The target is the tRNA-specific adenosine deaminase from the PVC group.

Target sequence: MRIQWPGLPVHEARMRMALRQAKRAAEAGEVPVGAVIYNGGELAGQAWNQTRLLKDPTAHAEMLAITQAAAAAGDWRLMDSILYVTKEPCPMCAGAIVLARIPLVVWGMSDPLRGGALSRFQILQTPELNHRAEILTGVLEEECTAVVKDFFRKRRLENRAAGRLEESTDDDEF

Starting minibinder sequence: VTLEEAKAVVASGSAEEVARALEELVASTDSKEEIDEVIDLIPERFRPTPEGQSPGVRRLYALVEEIEVER

Predicted structure:
Amino acid sequence: MRIQWPGLPVHEARMRMALRQAKRAAEAGEVPVGAVIYNGGELAGQAWNQTRLLKDPTAHAEMLAITQAAAAAGDWRLMDSILYVTKEPCPMCAGAIVLARIPLVVWGMSDPLRGGALSRFQILQTPELNHRAEILTGVLEEECTAVVKDFFRKRRLENRAAGRLEESTDDDEF
Amino acid sequence: VTLEEAKAVVASGSAEEVARALEELVASTDSKEEIDEVIDLIPERFRPTPEGQSPGVRRLYALVEEIEVER
């Protein structure tokens, strides 16, 4: 085995850090996705979803964390990195993971309807691409799921109180 | 170190000072909620930067990881 990854307790500890980022997103009124990147065993990126704050449809937690990690590493290739994200990457972020050459992606909550990495699309497992990440799913899944469900439940209640039409689960898209 | 003292250090201290306060809090309390409250307050100014991470920031986040692993 050429690459040695940490054990599950370390994955869980790092996912809890990503979950803290997701909670910051929720407090800011953002879809609550958080991400951290470790490169060579050290924290290299830490971000939360900011699409509304930055008025940028690409400002997902993963994209911001990748940008930080690449800048910290001095290289756009993150070949010694592990990405932890509270929700399965969308197709855009899965493509970015391929471009960054990230060898391991860990997530909490899978996204069967819109997930780009392994569920709706299988971008991380596409043999025609020039990089295939290893995947570990379900890390702190219940907690990651609860943060997302609580956020959209509160938004539905707020919309109903304001007289706006109820938003669908499609708002979970990030 | 009390919870309020640790929070004050997080607000204004260096990463080394925050790490020390967090270590002292962990030694003085069994409250997971108090420890989480301090970790949640670690400011974004300690995030990774292109200039790299100071030794204090590396120590701080290594400590946070150790705390989380022991839970």
């Amino acid at each position: 085995m050429r690459i040695q990854w940490p054990g599950l307790p370390v994955h869980e500890a790092r996912m809890r850090m990503a979950l803290r980022q997701a909670k910051r997103a929720a407090e800011a009124g953002e879809v609550p996705v958080g991400a951290v990147i470790y490169n060579g065993g050290e924290l290299a990126g830490q971000a939360w979803n900011q699409t509304r704050l930055l008025k940028d449809p690409t400002a997902h937690a993963e994209m911001l964390a990748i940008t930080q990690a690449a800048a910290a590493a001095g290289d756009w290739r993150l070949m010694d990195s592990i990405l932890y994200v509270t929700k399965e990457p969308c197709p855009m972020c899965a493509g970015a993971i391929v471009l960054a050459r990230i060898p391991l992606v860990v997530w909490g909550m899978s996204d069967p309807l819109r997930g780009g990495a392994l569920s709706r699309f299988q971008i991380l497992q596409t043999p025609e691409l020039n990089h295939r990440a290893e995947i570990l799913t379900g890390v702190l899944e219940e907690e990651c799921t609860a943060v997302v469900k609580d956020f959209f439940r509160k938004r539905r209640l707020e919309n109903r109180a304001a007289g706006r039409l109820e938003e669908s689960t499609d708002d979970d898209e990030f | 170190v009390t919870l309020e003292e640790a929070k004050a250090v997080v607000a204004s201290g260096s990463a080394e000072e925050v790490a020390r306060a967090l270590e002292e809090l962990v030694a003085s309390t069994d409250s997971k909620e108090e420890i989480d409250e301090v970790i949640d307050l670690i400011p974004e100014r300690f995030r990774p930067t292109p200039e790299g991470q100071s030794p204090g920031v590396r120590r701080l986040y290594a400590l946070v990881e150790e705390i989380e692993v022991e839970r």

All structures and binding outcomes described here are computed predictions, not experimental measurements.

Round 1 makes the substitution Y61F in the binder's fourth helix, where Tyr61 rests against the target's Met17 and Leu43 and hydrogen bonds to its Gln46. The result is a large predicted gain, and the variant becomes the parent sequence.

Phe61 keeps the packing but has no hydroxyl to offer, and the polar contacts elsewhere rearrange. Binder Phe46 gains a backbone hydrogen bond to target Gln46, and binder Arg47 bonds to target Gln21 and the backbone of Gln46. Meanwhile, the binder's Ile42, Glu44 and Gln53 lose their hydrogen bonds to the target's Arg24, Trp48 and Leu43, respectively. The gain may owe more to this resettling than to the ring itself.

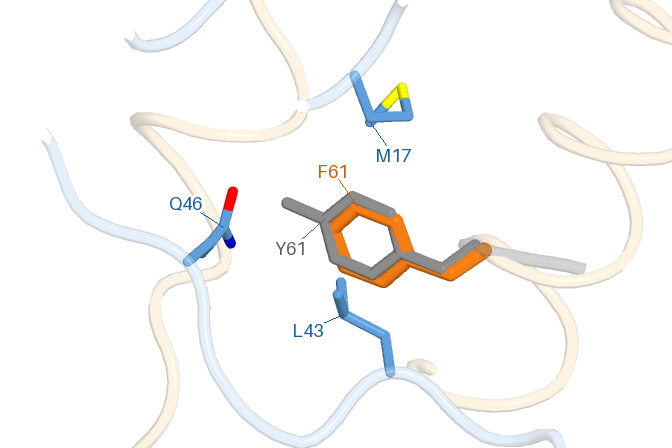
Y61F with target Met17, Leu43 and Gln46, showing the old side chain in gray, the new one in orange and the target residues in blue. The close-ups each come from a single predicted structure, whose polar contacts are dashed; the text counts only contacts that most of the models share.

Round 2 combines I39Q and P48Y. Ile39, in the binder's third helix, lies against target Arg20, while Pro48, in the following loop, sits on the target strand at Gly45 and Gln46. The pair is predicted to be severely damaging and is dropped. The model cannot place this variant with confidence, so there are no new contacts to read. Glutamine may be a poorer partner for the aliphatic stem of the arginine, or tyrosine may be too bulky for the proline's seat, but the effects cannot be separated.

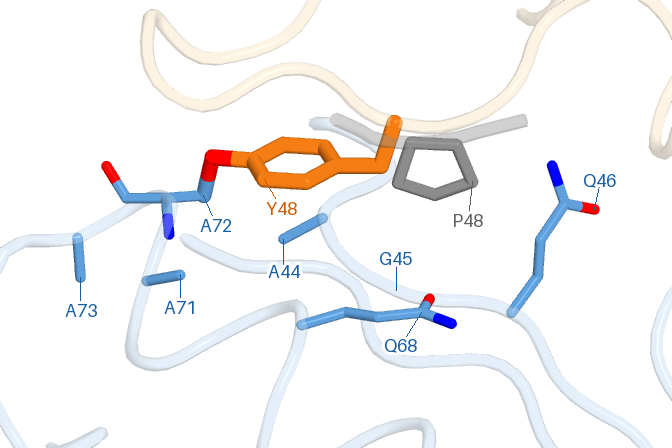
P48Y with target Ala44, Gly45, Gln46, Gln68, Ala71, Ala72 and Ala73.

In round 3, A6V alters the binder's first helix and T49G its loop. Neither original residue has a lasting contact with the target. Together they are expected to reduce affinity, so the parent sequence stands. Val6 stays off the interface and Gly49 only brushes target Ala72, which does not explain the loss. Glycine might loosen the loop beside Pro48, or valine might crowd the binder's own fold.

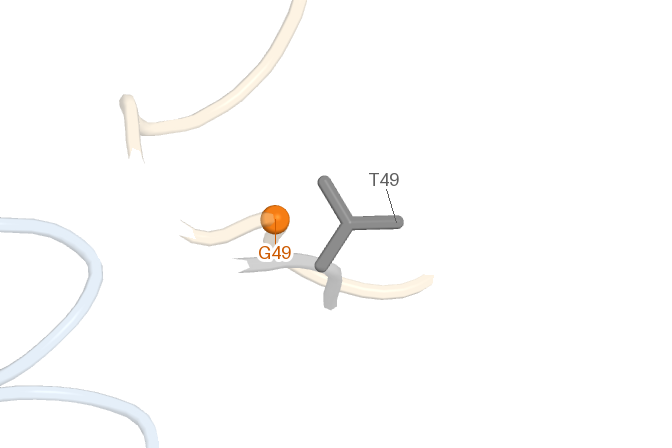
T49G, with no target residue near enough to draw.

Round 4 pairs P43A with I67V. Binder Pro43, near the end of the third helix, grazes the target's Met17, Gln21 and Gln46, and Ile67 in the fourth helix makes no consistent contact. This combination is predicted to stabilize the complex, and both substitutions are carried forward.

Ala43 now makes a backbone hydrogen bond to target Gln46, while the one from binder Phe46 disappears. Binder Asp36 also gains a backbone hydrogen bond with target Arg20. Alanine has the amide hydrogen that proline lacks and allows the backbone more freedom, which could improve the fit. Val67 remains off the interface, though an indirect contribution is possible.

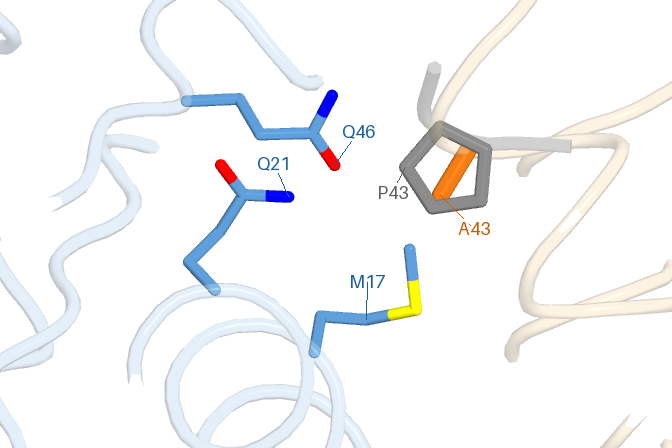
P43A beside target Met17, Gln21 and Gln46.

Round 5 tries F61Y and V64I. In the parent sequence, Phe61 lies on target Met17 and Leu43, and Val64 just reaches Met17. The substitutions are predicted to be tolerated, with no clear change, and are not kept. Tyr61 packs as the phenylalanine does, Ile64 still only skims Met17, and binder Pro48 picks up contact with target Leu43. Unless the two substitutions offset each other, either aromatic ring seems to serve in this background.

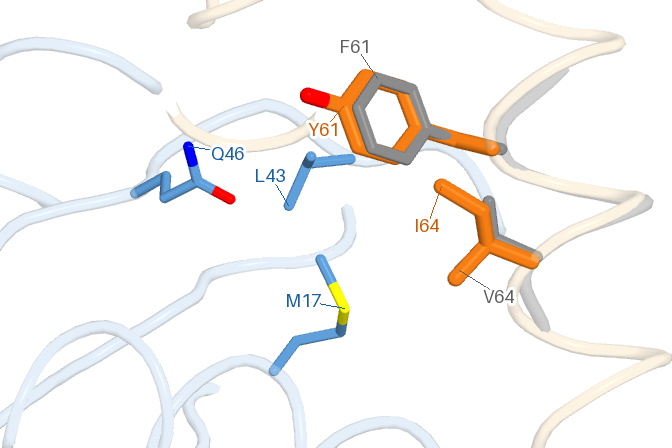
F61Y and V64I with target Met17, Leu43 and Gln46.

Round 6 brings A19L and Q53L. Ala19, in the binder's second helix, does not engage the target, and Gln53 in the loop lightly touches target Glu42 and Leu43. Predicted binding is essentially unchanged, and the parent sequence stays. Leu19 finds no partner, while Leu53 and Pro48 both settle against target Leu43. More hydrophobic contact at this spot apparently adds little.

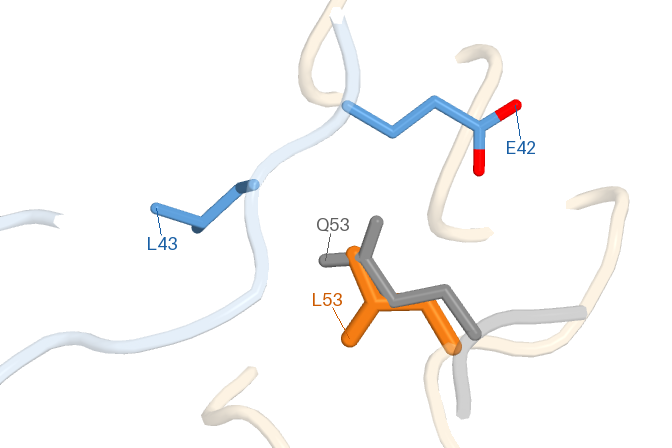
Q53L next to target Glu42 and Leu43.

Round 7 makes a single substitution, E68F. Binder Glu68 lies against the target helix at Ala13 and Arg16 and forms a salt bridge with its Arg20. By the model, the variant is far less likely to bind, and it is discarded. No reliable bound arrangement emerges. The likely trouble is that a bulky, uncharged ring cannot replace a carboxylate beside these arginines.

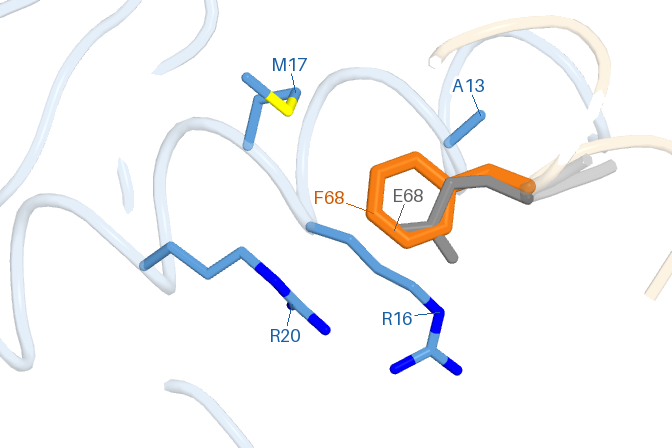
E68F among target Ala13, Arg16, Met17 and Arg20.

Round 8 combines F61L with E68Y, changing both the binder ring that covers target Met17 and Leu43 and the glutamate that pairs with target Arg20. A large predicted loss follows, and neither is kept. Again the binder's placement is too uncertain to interpret. Tyrosine removes the charge at position 68 just as phenylalanine does, which could account for the whole result, so we learn little about leucine at 61.

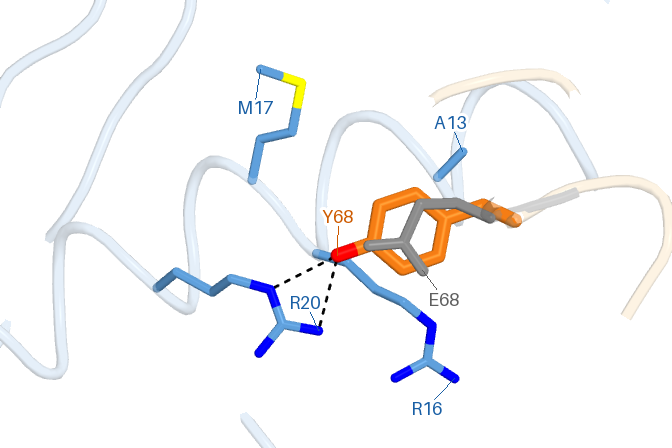
E68Y among target Ala13, Arg16, Met17 and Arg20.

In round 9 the substitutions are I39G and P48Q. Binder Ile39 leans on target Arg20, and Pro48 covers the target strand from Ala44 to Gln46. They are predicted to destabilize the complex greatly, leaving the parent sequence in place. The model settles on no trustworthy complex. Glycine removes the packing side chain and tends to weaken helices, while glutamine gives up proline's rigidity. As in round 2, at least one of these positions seems to matter a great deal.

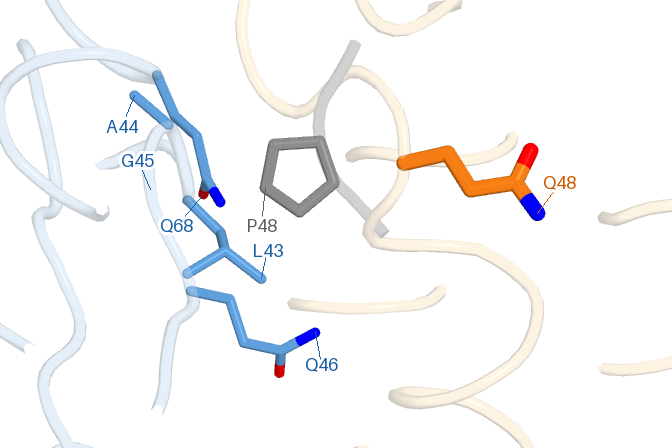
P48Q, with the variant laid onto the parent's pose, beside target Leu43, Ala44, Gly45, Gln46 and Gln68.

Round 10 pairs F61Y with E70R. Binder Phe61 sits on target Met17 and Leu43, and Glu70, at the end of the fourth helix, has no regular partner on the target. The pair is predicted to be advantageous, and both enter the parent sequence.

Tyr61 keeps the same packing, without the hydrogen bond to target Gln46 that it has in the starting design, and Arg70 makes no stable contact. The contacts therefore leave the gain unexplained. Since F61Y is part of a neutral pair in round 5, an indirect effect of the charge reversal at 70 is plausible, but E70R is not tested alone.

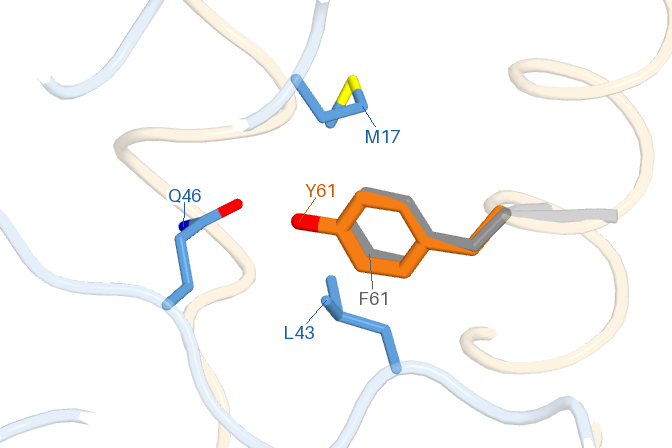
F61Y with target Met17, Leu43 and Gln46.

Round 11 introduces G52S and E65Q. Gly52 in the binder's loop grazes target Ala72, while Glu65 lies along target Arg14 and forms a salt bridge with it. These are expected to reduce affinity sharply and are set aside. With no dependable placement to inspect, I can only infer the cause: glutamine lacks the charge for the salt bridge, and serine may restrict a turn that needs glycine.

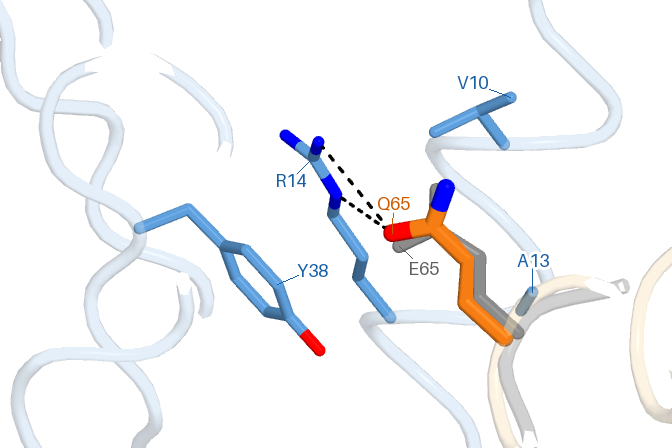
E65Q with target Val10, Ala13, Arg14 and Tyr38.

Round 12 tests E65Q alongside Q53D. In the current parent sequence, Gln53 hydrogen bonds to the backbone of target Leu43, and Glu65 pairs with target Arg14. The predicted loss is large, and the variant is dropped.

Gln65 retains a hydrogen bond to Arg14 in place of the salt bridge, Asp53 hardly reaches Leu43, and binder Glu68 loses its salt bridge with target Arg16. Because rounds 11 and 12 share E65Q, the missing charge is the leading suspect. However, aspartate at 53 also gives up a hydrogen bond and may sit poorly near target Glu42.

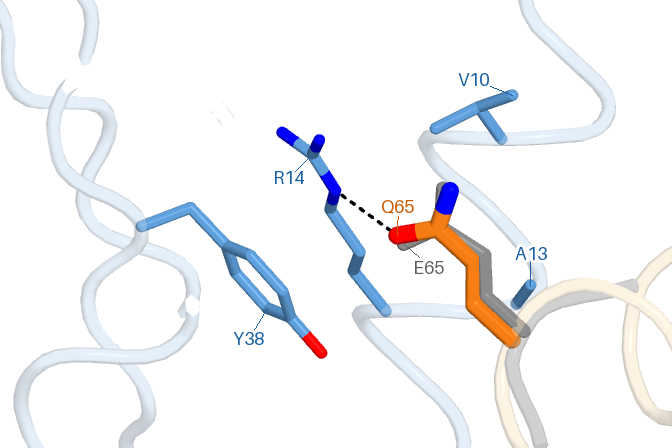
E65Q, from the round 12 variant, with target Val10, Ala13, Arg14 and Tyr38.

Round 13 makes V69W, where binder Val69 nestles against target Pro9 and Val10. This is predicted to be strongly damaging and is not retained. Trp69 touches the same residues, but elsewhere binder Arg47 ends up close to the like charge of target Arg24, and Pro48 gains contact with target Leu43. The large indole may shift the whole binder, at a cost paid some distance from the substitution.

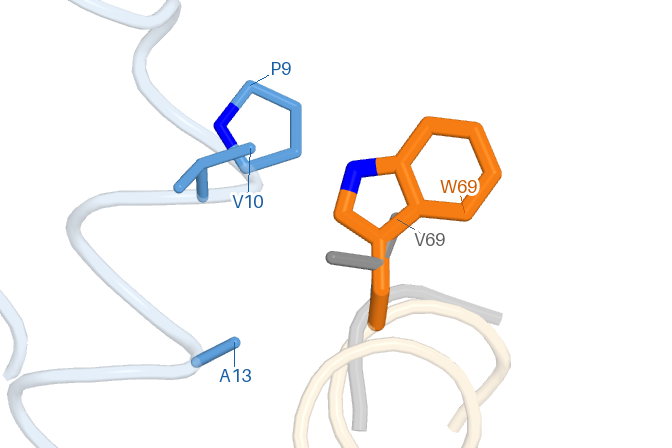
V69W beside target Pro9, Val10 and Ala13.

Round 14 turns to D36H in the third helix. Binder Asp36 holds target Arg20 through a salt bridge and a backbone hydrogen bond. The model finds this variant much less likely to bind, so the parent sequence is unchanged. His36 makes only glancing contact with target Arg16 and Arg20, and binder Val64 loses its packing against target Met17. Binder Arg71 is no longer close to target Arg20, but relieving that repulsion apparently cannot make up for losing the carboxylate.

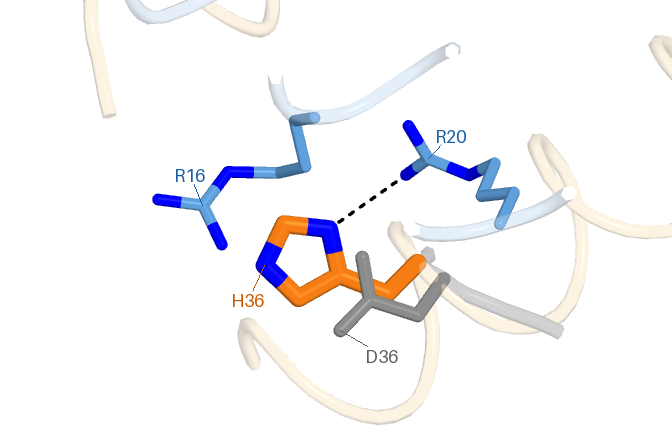
D36H with target Arg16 and Arg20.

Round 15 makes R20A at the binder's own Arg20, a second-helix residue with no sustained target contact. It is predicted to be tolerated, with no real difference, and is not carried forward. Ala20 is likewise off the interface, which probably explains the indifference.

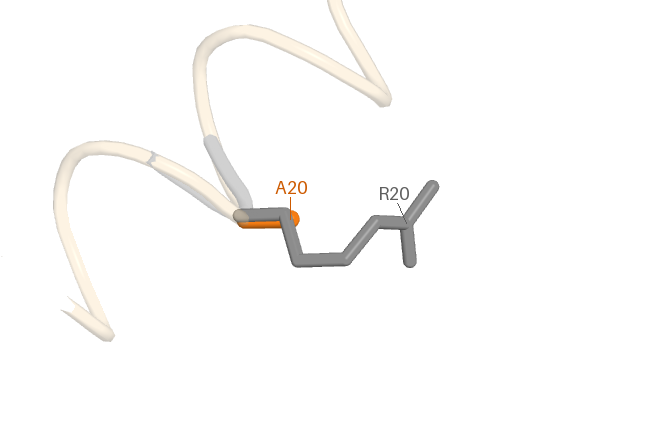
R20A in the binder, with no target residue near enough to draw.

The best design overall is the parent sequence from round 10: VTLEEAKAVVASGSAEEVARALEELVASTDSKEEIDEVIDLIAERFRPTPEGQSPGVRRLYALVEEVEVRR

It differs from the start by P43A, I67V and E70R, with position 61 back to tyrosine, and represents a large predicted gain over the starting design.

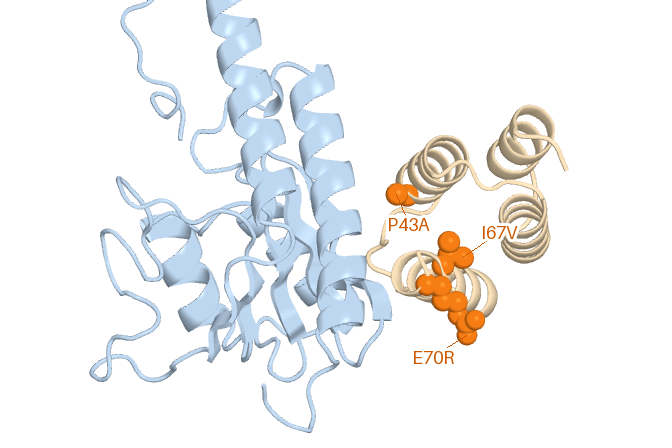
The whole final complex, with the target in pale blue, the binder in pale orange and the side chains that differ from the start as orange spheres.

Against this target, the predictions favor acidic side chains facing the arginine-rich helix. The binder's Asp36, Asp40 and Glu68 surround target Arg20, Glu68 also pairs with target Arg16, and Glu65 pairs with target Arg14. Single substitutions support keeping Asp36 and Glu68, whereas the case for Glu65 rests on paired substitutions and that for Asp40 on contacts alone.

Around those charges, the modelled interface favors well-fitted hydrophobic groups: tyrosine or phenylalanine at 61 over target Met17 and Leu43, Val64 beside Met17, and a compact Val69 against target Pro9 and Val10. Binder Ile39 and Pro48 are best kept, although they are only tested together. Along the target strand, the binder's Ala43 and Arg47 bond to Gln46, its Gln53 to the Leu43 backbone, and its untested Arg58 pairs with Glu42.

The predictions argue against neutralizing the interface acids, putting an aromatic ring at 68 or tryptophan at 69, and replacing Ile39 and Pro48 together. Extra hydrophobic contact with target Leu43 brings no evident predicted benefit.